# Reading a nanobody interface, one change at a time

The target is a winged helix-turn-helix transcriptional regulator from Candidatus Methanarcanum hacksteinii, possibly a single domain of it.

Target sequence: MELPATRSIHEGLDFEIVNKMESNPKITRTELASDLGVAESTISNHISSLIADGYIAREGSKKTGVWVILRK

Starting nanobody, numbered sequentially along the chain: QVQLQESGGGLVQAGGSLRLSCAASAALSSLGYMGWYRQAPGKERAAAAAAIGRRGSYAADSVKGRFTISRDNAKNTVYLQMNSLKPEDTAVYYCAAVSLDDEGEIYWGQGTQVTVSS

Backbone model:
Amino acid sequence: MELPATRSIHEGLDFEIVNKMESNPKITRTELASDLGVAESTISNHISSLIADGYIAREGSKKTGVWVILRK
Amino acid sequence: QVQLQESGGGLVQAGGSLRLSCAASAALSSLGYMGWYRQAPGKERAAAAAAIGRRGSYAADSVKGRFTISRDNAKNTVYLQMNSLKPEDTAVYYCAAVSLDDEGEIYWGQGTQVTVSS
């Protein structure tokens, strides 16, 4: 039995966000929102959850840093 | 700012065990995720070996069943117990932590060498 998607990122918005970050580690929240057709606040909420769950992190400053994928 | 200090590396024969420690300068409750990354000789990138967060732990397939990650909140320290070590586990092991107070900024230790002789 697999756990719900919040424990595993194999589909859905979280999956698409992580894929975009992997392909473009400098991608911004605004670009993610535009690319994925969702509100920027939705992107920010998902990013906060992904950080708290240990899937992604920020290396460097908010403006000049890059996304690091910690696990999938 | 979070400072991380690794210890416990060294030389060990194949089949042996080591325990790595990573002491953090901040309370572990303010860190969302901590883990161990390793860079093997000649590799350009470190790869995740094991990590622990609020909701559980992770271990890479190559170390599952052999490495166990744990934490001691009173000591602000995360441990990596490495058993049944193989020569391919030889690497510099870096502790990393993600700070919730710094909006997900990752911090790295200086690394500790683990060498597994055959």

Nobody has measured binding here: the structures and the effects described below all come from a structure prediction model.

## Y33F/Y58M/G104R/I106L

This design changes four binder residues. In the parent sequence, Tyr33 in CDR1 rests on the target's Gly54, and Tyr58 in CDR2 lies against the target's Arg71. In CDR3, Gly104 and Ile106 both pair backbone to backbone with the target's Arg58, and the Ile106 side chain also covers Ala57, Arg58 and Glu59 on the same strand.

The variant is thought to leave this binder less able to bind the target, so the parent sequence stays. The model does not settle on a reliable arrangement, so no new contacts can be read. One possible reason is that Arg104 puts a bulky side chain where glycine has none, but the changes were not separated.

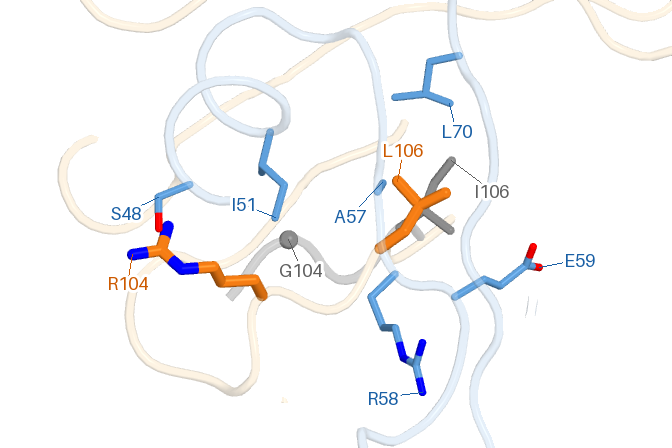
Close-up of I106L and G104R, with the old side chains in gray, the new ones in orange and target residues including Ala57, Arg58 and Glu59 in blue. These views use one predicted model apiece and draw its polar contacts as dashes; only those that persist from model to model count as bonds in the text.

## Y33W/R55N/L100V/I106W

Tyr33 and Ile106 change again, now both to tryptophan. Arg55 in CDR2 forms a salt bridge with the target's Asp53, though it also sits near the like-charged Arg7. Leu100 in CDR3 only grazes the target's Ile51.

The predicted consequence for complex formation is a loss, and the parent sequence is kept. Again the modelled interface is too uncertain to describe. Asn55 carries no charge to pair with Asp53, which may contribute, but nothing here isolates it from the other changes.

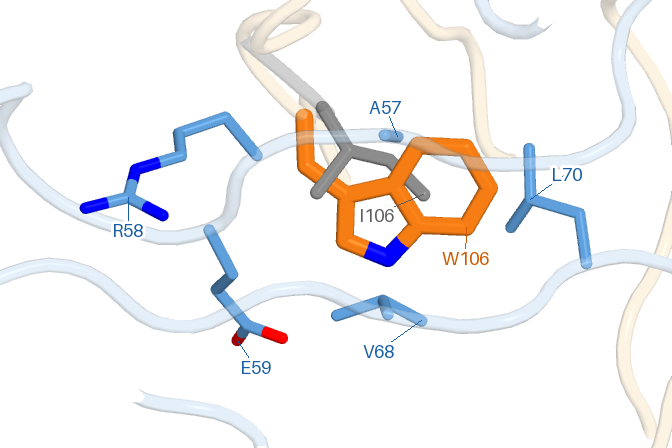
Close-up of I106W, laid onto the parent's pose, beside the target's Ala57, Arg58, Glu59, Val68 and Leu70.

## I106Q

Here Ile106 changes alone. Its side chain covers the target's Ala57, Arg58 and Glu59, while its backbone bonds with that of Arg58.

Scored by the model, the variant earns a detrimental verdict, and the parent sequence remains. Its contacts cannot be assigned with confidence. With a single change, though, the predicted loss belongs to this position. Glutamine is polar, so it probably replaces isoleucine's greasy contact with Ala57 poorly.

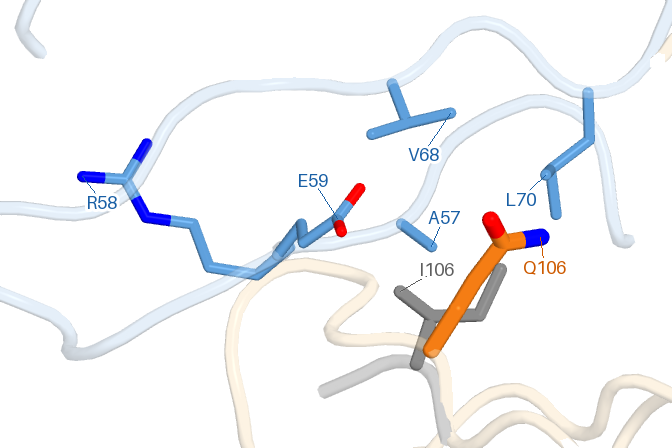
Close-up of I106Q, laid onto the parent's pose, with the target's Ala57, Arg58, Glu59, Val68 and Leu70.

## Y33L/R55K/G104H/I106L

This design trades Tyr33, which touches the target's Gly54, for leucine, and Arg55, the partner of Asp53, for lysine. Gly104 and Ile106, both bonded through their backbones to the target's Arg58, become histidine and leucine.

The variant is expected to bind the target less well than the parent sequence, which therefore stands. No dependable contacts emerge. Lysine keeps the positive charge at position 55, so charge alone does not account for the result. Histidine's added bulk at 104 is one candidate, unproven in this mixture.

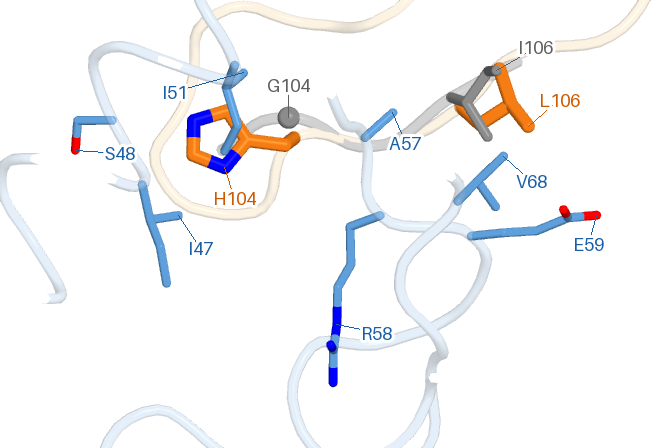
Close-up of G104H and I106L, laid onto the parent's pose, near the target's Ile51, Ala57, Arg58 and Glu59.

## Y33I

Only Tyr33 changes, from an aromatic side chain to a smaller aliphatic one. In the parent sequence it rests on Gly54, in a loop of the target.

The predicted consequence for complex formation is essentially no difference, and the parent sequence is retained. Ile33 still packs against Gly54. That shared contact may be why the swap costs so little: glycine offers only a small surface, which either side chain can cover.

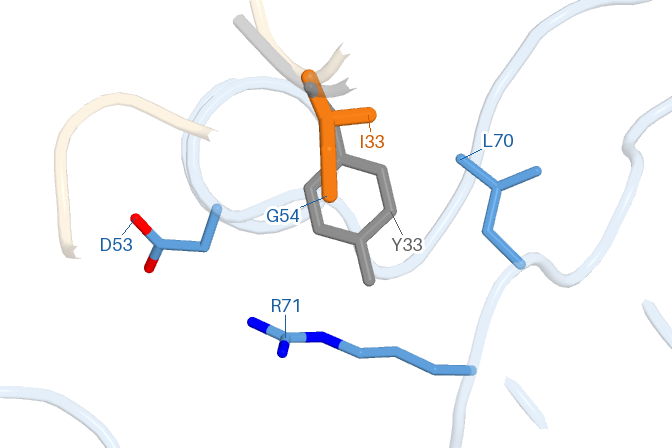
Close-up of Y33I with the target's Asp53, Gly54, Leu70 and Arg71.

## G32V/R55T/L100Q/I106G

Gly32 in CDR1 makes no steady contact with the target. The other positions do more: Arg55 pairs with Asp53, Leu100 brushes Ile51, and Ile106 covers the strand residues Ala57, Arg58 and Glu59.

The computed verdict is detrimental, so the parent sequence carries on. The variant's interface is not predicted clearly enough to list contacts. Gly106 has no side chain with which to cover the strand, a likely weakness, although the other changes may share the blame.

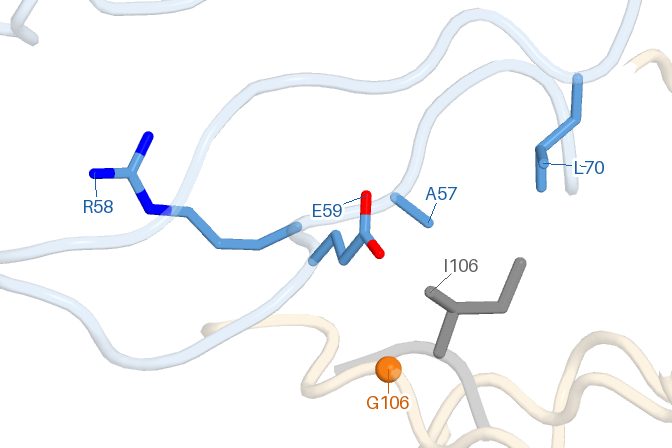
Close-up of I106G beside the target's Ala57, Arg58, Glu59 and Leu70.

## G56R

Gly56 sits in CDR2 and has no steady contact with the target. This design gives it a long, positively charged side chain.

The variant is thought to be far better able to bind the target, and it becomes the new parent sequence. Arg56 now packs against the target's Leu3 and Ala5, near the start of the chain. The whole pose shifts: Ile52 gains contact with Asp53, while Arg55 gives up its salt bridge with that residue. Arginine's length probably lets CDR2 reach a surface that glycine could not.

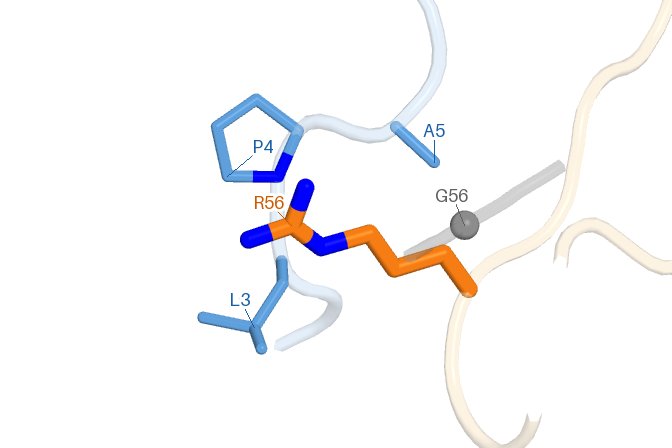
Close-up of G56R with the target's Leu3, Pro4 and Ala5.

## R56G/L100Y

One change returns position 56 to glycine, removing the side chain that lies on the target's Leu3 and Ala5. The other enlarges Leu100, which lightly touches Ile51 and Ala52.

For complex formation, the predicted consequence is a large loss, and the parent sequence is kept. Neither Gly56 nor Tyr100 holds a steady contact. The pose moves again: the binder's Arg55 recovers its salt bridge with Asp53, but Trp108 loses its hydrogen bond to Glu59. Losing arginine's reach fits the result, though Tyr100 may also contribute.

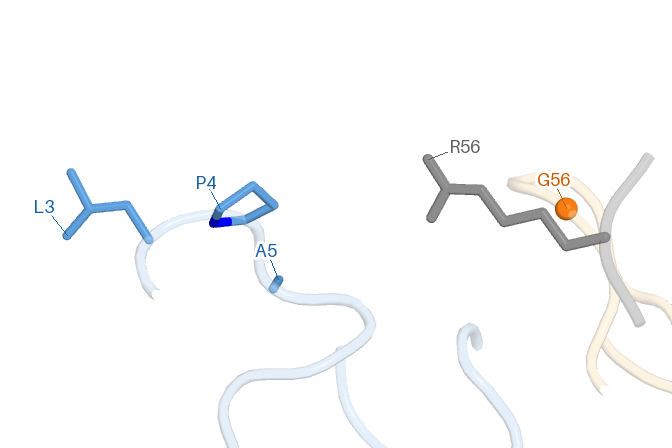
Close-up of R56G with the target's Leu3, Pro4 and Ala5.

## R56D/S57K/E105D/I106E

Arg56 packs on the target's Leu3 and Ala5, and its neighbor Ser57 skims Glu2 and Ala5. In CDR3, Glu105 lightly meets Arg58, Gly60 and Lys62, while Ile106 covers Ala57 and Glu59 and bonds through its backbone to Arg58.

The model's verdict is strongly detrimental, leaving the parent sequence in place. No trustworthy set of contacts replaces the old one. Glu106 would bring a negative charge close to the target's Glu59, a plausible source of repulsion, but the design does not test it separately.

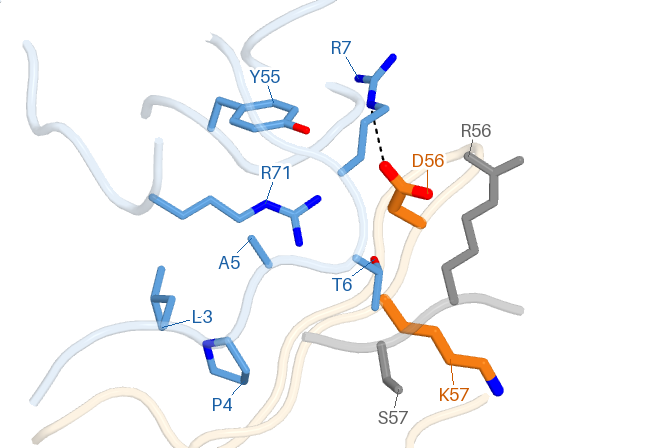
Close-up of R56D and S57K with target residues including Leu3, Pro4, Ala5 and Arg71.

## R55K/S57N/G104N/I106V

In the current pose, Arg55 packs on the target's Leu3 and Ser57 only skims Glu2 and Ala5. Gly104 and Ile106 keep their backbone bonds to Arg58, and the Ile106 side chain lies on Ala57 and Glu59.

This variant is thought to be far less able to bind the target, so the parent sequence does not change. Its contacts remain unresolved. The substitutions look mild, yet Asn104 adds a side chain where glycine had none, which could crowd the strand. The combination cannot confirm that.

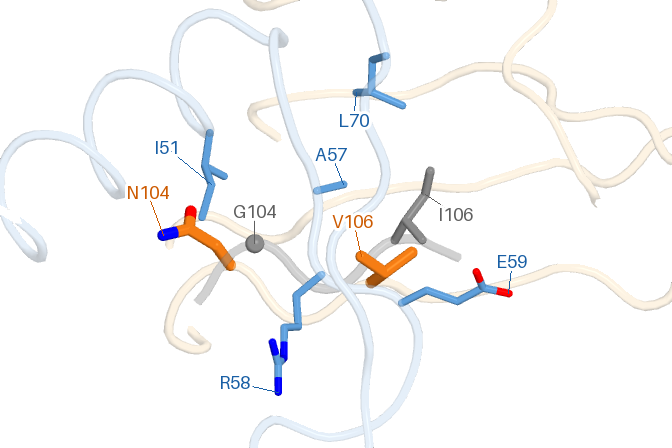
Close-up of I106V and G104N near the target's Ile51, Ala57, Arg58, Glu59 and Leu70.

## R56L/S57K

Both changes fall in CDR2. Arg56 packs on the target's Leu3 and Ala5, and Ser57 makes slight contact with Glu2 and Ala5.

The predicted consequence for complex formation is a large loss, and the parent sequence holds. The new arrangement is too uncertain to interpret. Leu56 is greasy like the target's Leu3, but it is shorter than arginine and uncharged, so reach or charge may matter here. Lys57 clouds the comparison.

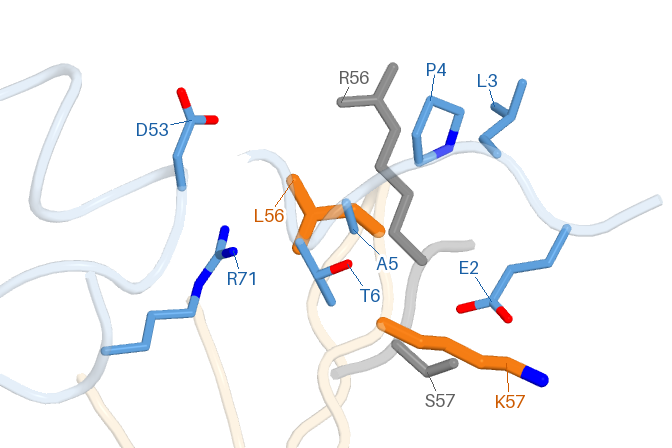
Close-up of R56L and S57K, laid onto the parent's pose, with target residues including Glu2, Leu3, Pro4 and Ala5.

## A59K/V98I

Ala59 in CDR2 has no steady target contact. Val98 in CDR3 packs on the target's Ala57.

Scored against the parent sequence, this design is predicted to be detrimental, and it is not carried forward. Lys59 still finds no steady contact, whereas Ile98 keeps Ala57 and adds Leu70. Elsewhere, Tyr33 and Tyr37 let go of Leu70, while Arg55 gains a hydrogen bond to Ser49. Contacts are both won and lost, so they do not clearly explain the result.

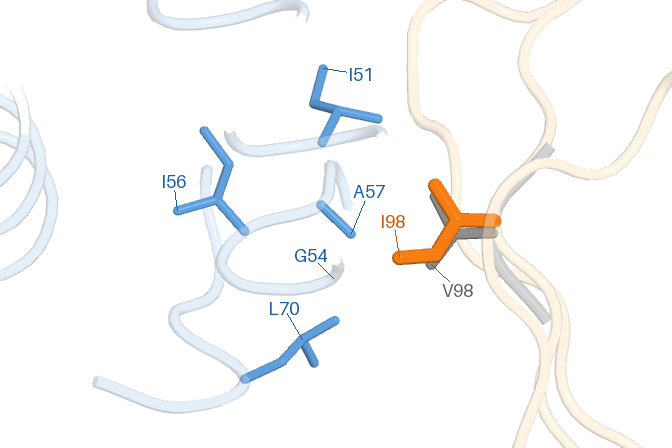
Close-up of V98I with the target's Ile51, Gly54, Ile56, Ala57 and Leu70.

## G32S/I106L

Gly32 in CDR1 lightly touches the target's Ala52. Ile106 packs on Ala57 and Glu59 and keeps its backbone bond with Arg58.

The variant is thought to leave this binder better able to bind the target, and it becomes the parent sequence. The Ser32 side chain hydrogen-bonds to the backbone of Ile51 and packs on Ala52. Leu106 keeps the backbone bond while covering Glu59 and Val68, and the Glu105 side chain now bonds to the backbone of Gly60. Serine's small polar group probably helps, but the share due to Leu106 is unknown.

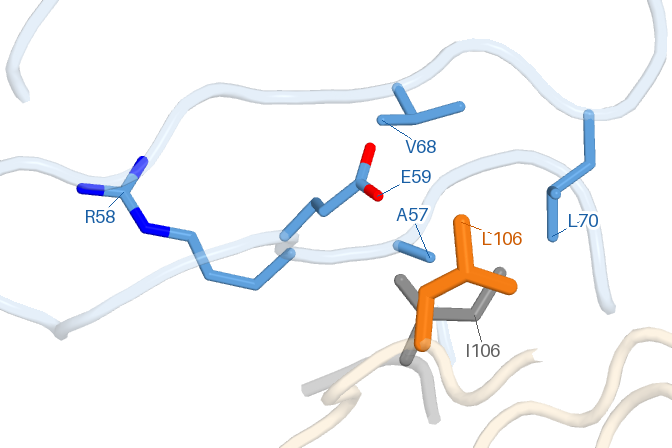
Close-up of I106L with the target's Ala57, Arg58, Glu59, Val68 and Leu70.

## Y33I in the current parent sequence

The same substitution at position 33 is now made in a different setting. Tyr33 here packs on the target's Leu70 rather than on Gly54.

The predicted consequence for complex formation is a loss, so tyrosine stays in the parent sequence. Ile33 packs on Gly54 and no longer on Leu70. The smaller side chain probably gives up useful greasy contact with that leucine. In the earlier setting, both side chains touched Gly54 and the swap made little difference.

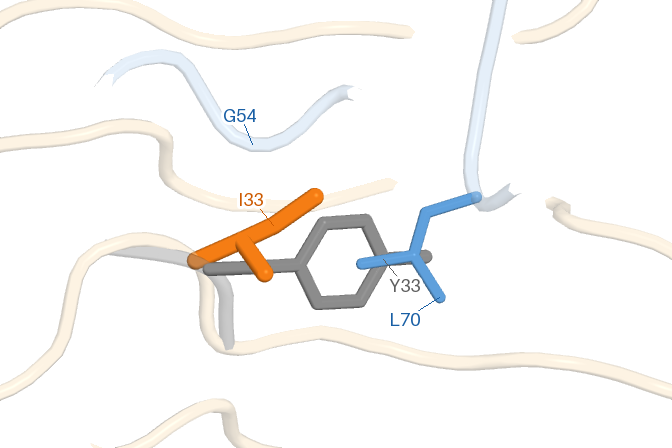
Close-up of Y33I in the current parent, with the target's Gly54 and Leu70.

## Y33I/S57T/L100I/E105Q

Y33I now comes with three companions. Tyr33 packs on the target's Leu70, Ser57 skims Leu3, Pro4 and Ala5, and Leu100 packs on Ala52. The Glu105 side chain hydrogen-bonds to the backbone of Gly60.

The computed verdict is beneficial, and this design becomes the parent sequence. Ile33 now reaches both Gly54 and Leu70, Ile100 keeps Ala52, and the Gln105 side chain bonds to the backbones of Arg58 and Gly60. Thr57 has no steady contact. As the pose shifts, Tyr37 packs on Met1 and bonds to its backbone, and Ala47 meets Leu3. Glutamine's uncharged amide may suit the exposed backbone, though the gain belongs to the group.

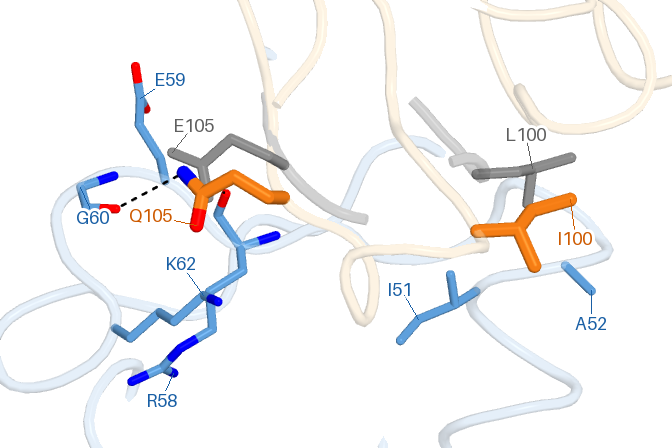
Close-up of E105Q and L100I with target residues including Ile51, Ala52, Arg58 and Gly60.

## Y58F/G104L

Tyr58 in CDR2 now packs on the target's Leu3 and Pro4. Gly104 in CDR3 still pairs backbone to backbone with Arg58.

This variant is thought to be far less able to bind the target, and the parent sequence is unchanged. Its new contacts cannot be read reliably. Phenylalanine keeps the aromatic ring and loses only the hydroxyl, whereas leucine is much larger than glycine. Bulk at 104 is therefore the likelier problem, but that remains an inference.

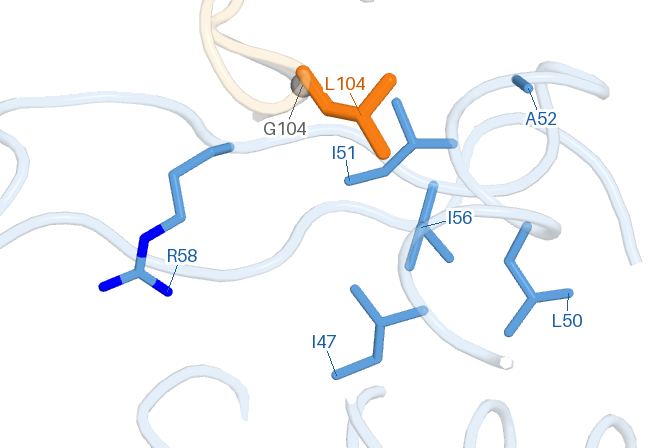
Close-up of G104L, laid onto the parent's pose, with target residues including Ile51, Ala52, Ile56 and Arg58.

## Y58R

Tyr58 changes alone, from an aromatic side chain packed on the target's Leu3 and Pro4 to a long, positively charged one.

The predicted consequence for complex formation is a large loss, and the parent sequence remains as it was. The binder's Arg58 packs on Pro4 and Thr6 and hydrogen-bonds to Thr6, but it also sits near the target's Arg71, where like charges may repel. Ile33 leaves Gly54, Tyr37 loses its bond to the Met1 backbone, and Ala47 leaves Leu3.

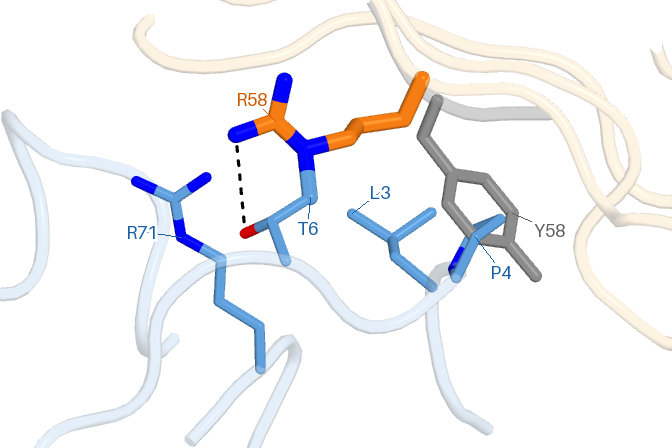
Close-up of Y58R with the target's Leu3, Pro4, Thr6 and Arg71.

## The best design

The overall best is the start carrying G32S/Y33I/G56R/S57T/L100I/E105Q/I106L. It is predicted to be far better than the start, with a confidently modelled interface.

Final sequence: QVQLQESGGGLVQAGGSLRLSCAASAALSSLSIMGWYRQAPGKERAAAAAAIGRRRTYAADSVKGRFTISRDNAKNTVYLQMNSLKPEDTAVYYCAAVSIDDEGQLYWGQGTQVTVSS

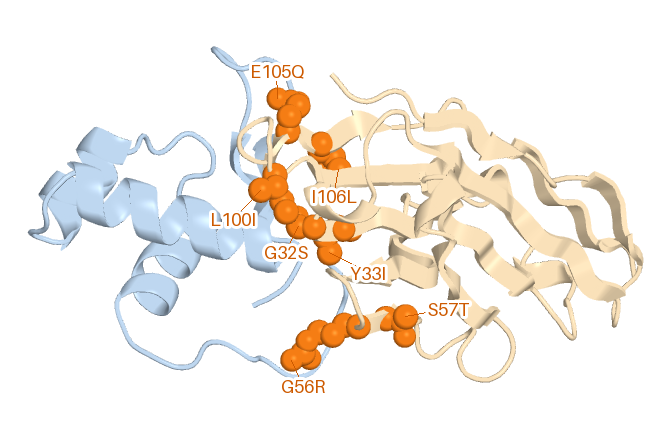
The whole final complex, with the target in pale blue, the binder in pale orange and the side chains that differ from the start as orange spheres.

## What this target wants from a binder

The predictions favor a binder that grips the strand at Ala57 to Glu59 with CDR3 while CDR2 and nearby framework cover the start of the target chain.

In CDR3, keep glycine at 104. Every replacement appears in a losing design, always with companions, so the warning is consistent but not isolated. At 106, favor a greasy side chain of isoleucine's or leucine's size. Glutamine alone is predicted to hurt, while leucine appears in both losing and winning combinations. Glutamine at 105 and isoleucine at 100 belong to a successful group, without individual proof.

In CDR2, arginine at 56 has the clearest support, since adding it alone brings a large predicted gain. Glycine, aspartate and leucine there all appear in much weaker designs, each with another change. Keep tyrosine at 58 against Leu3 and Pro4, and avoid arginine, which fails on its own. Arginine at 55 is also the safer choice, though its replacements were never tried alone.

In CDR1, a small polar serine at 32 suits the Ile51 backbone, with the credit shared with Leu106. Position 33 depends on its surroundings: isoleucine is neutral in one setting, harmful in another and part of a gain in a third. It is best judged by whether Leu70 stays covered, and tested again whenever the pose shifts.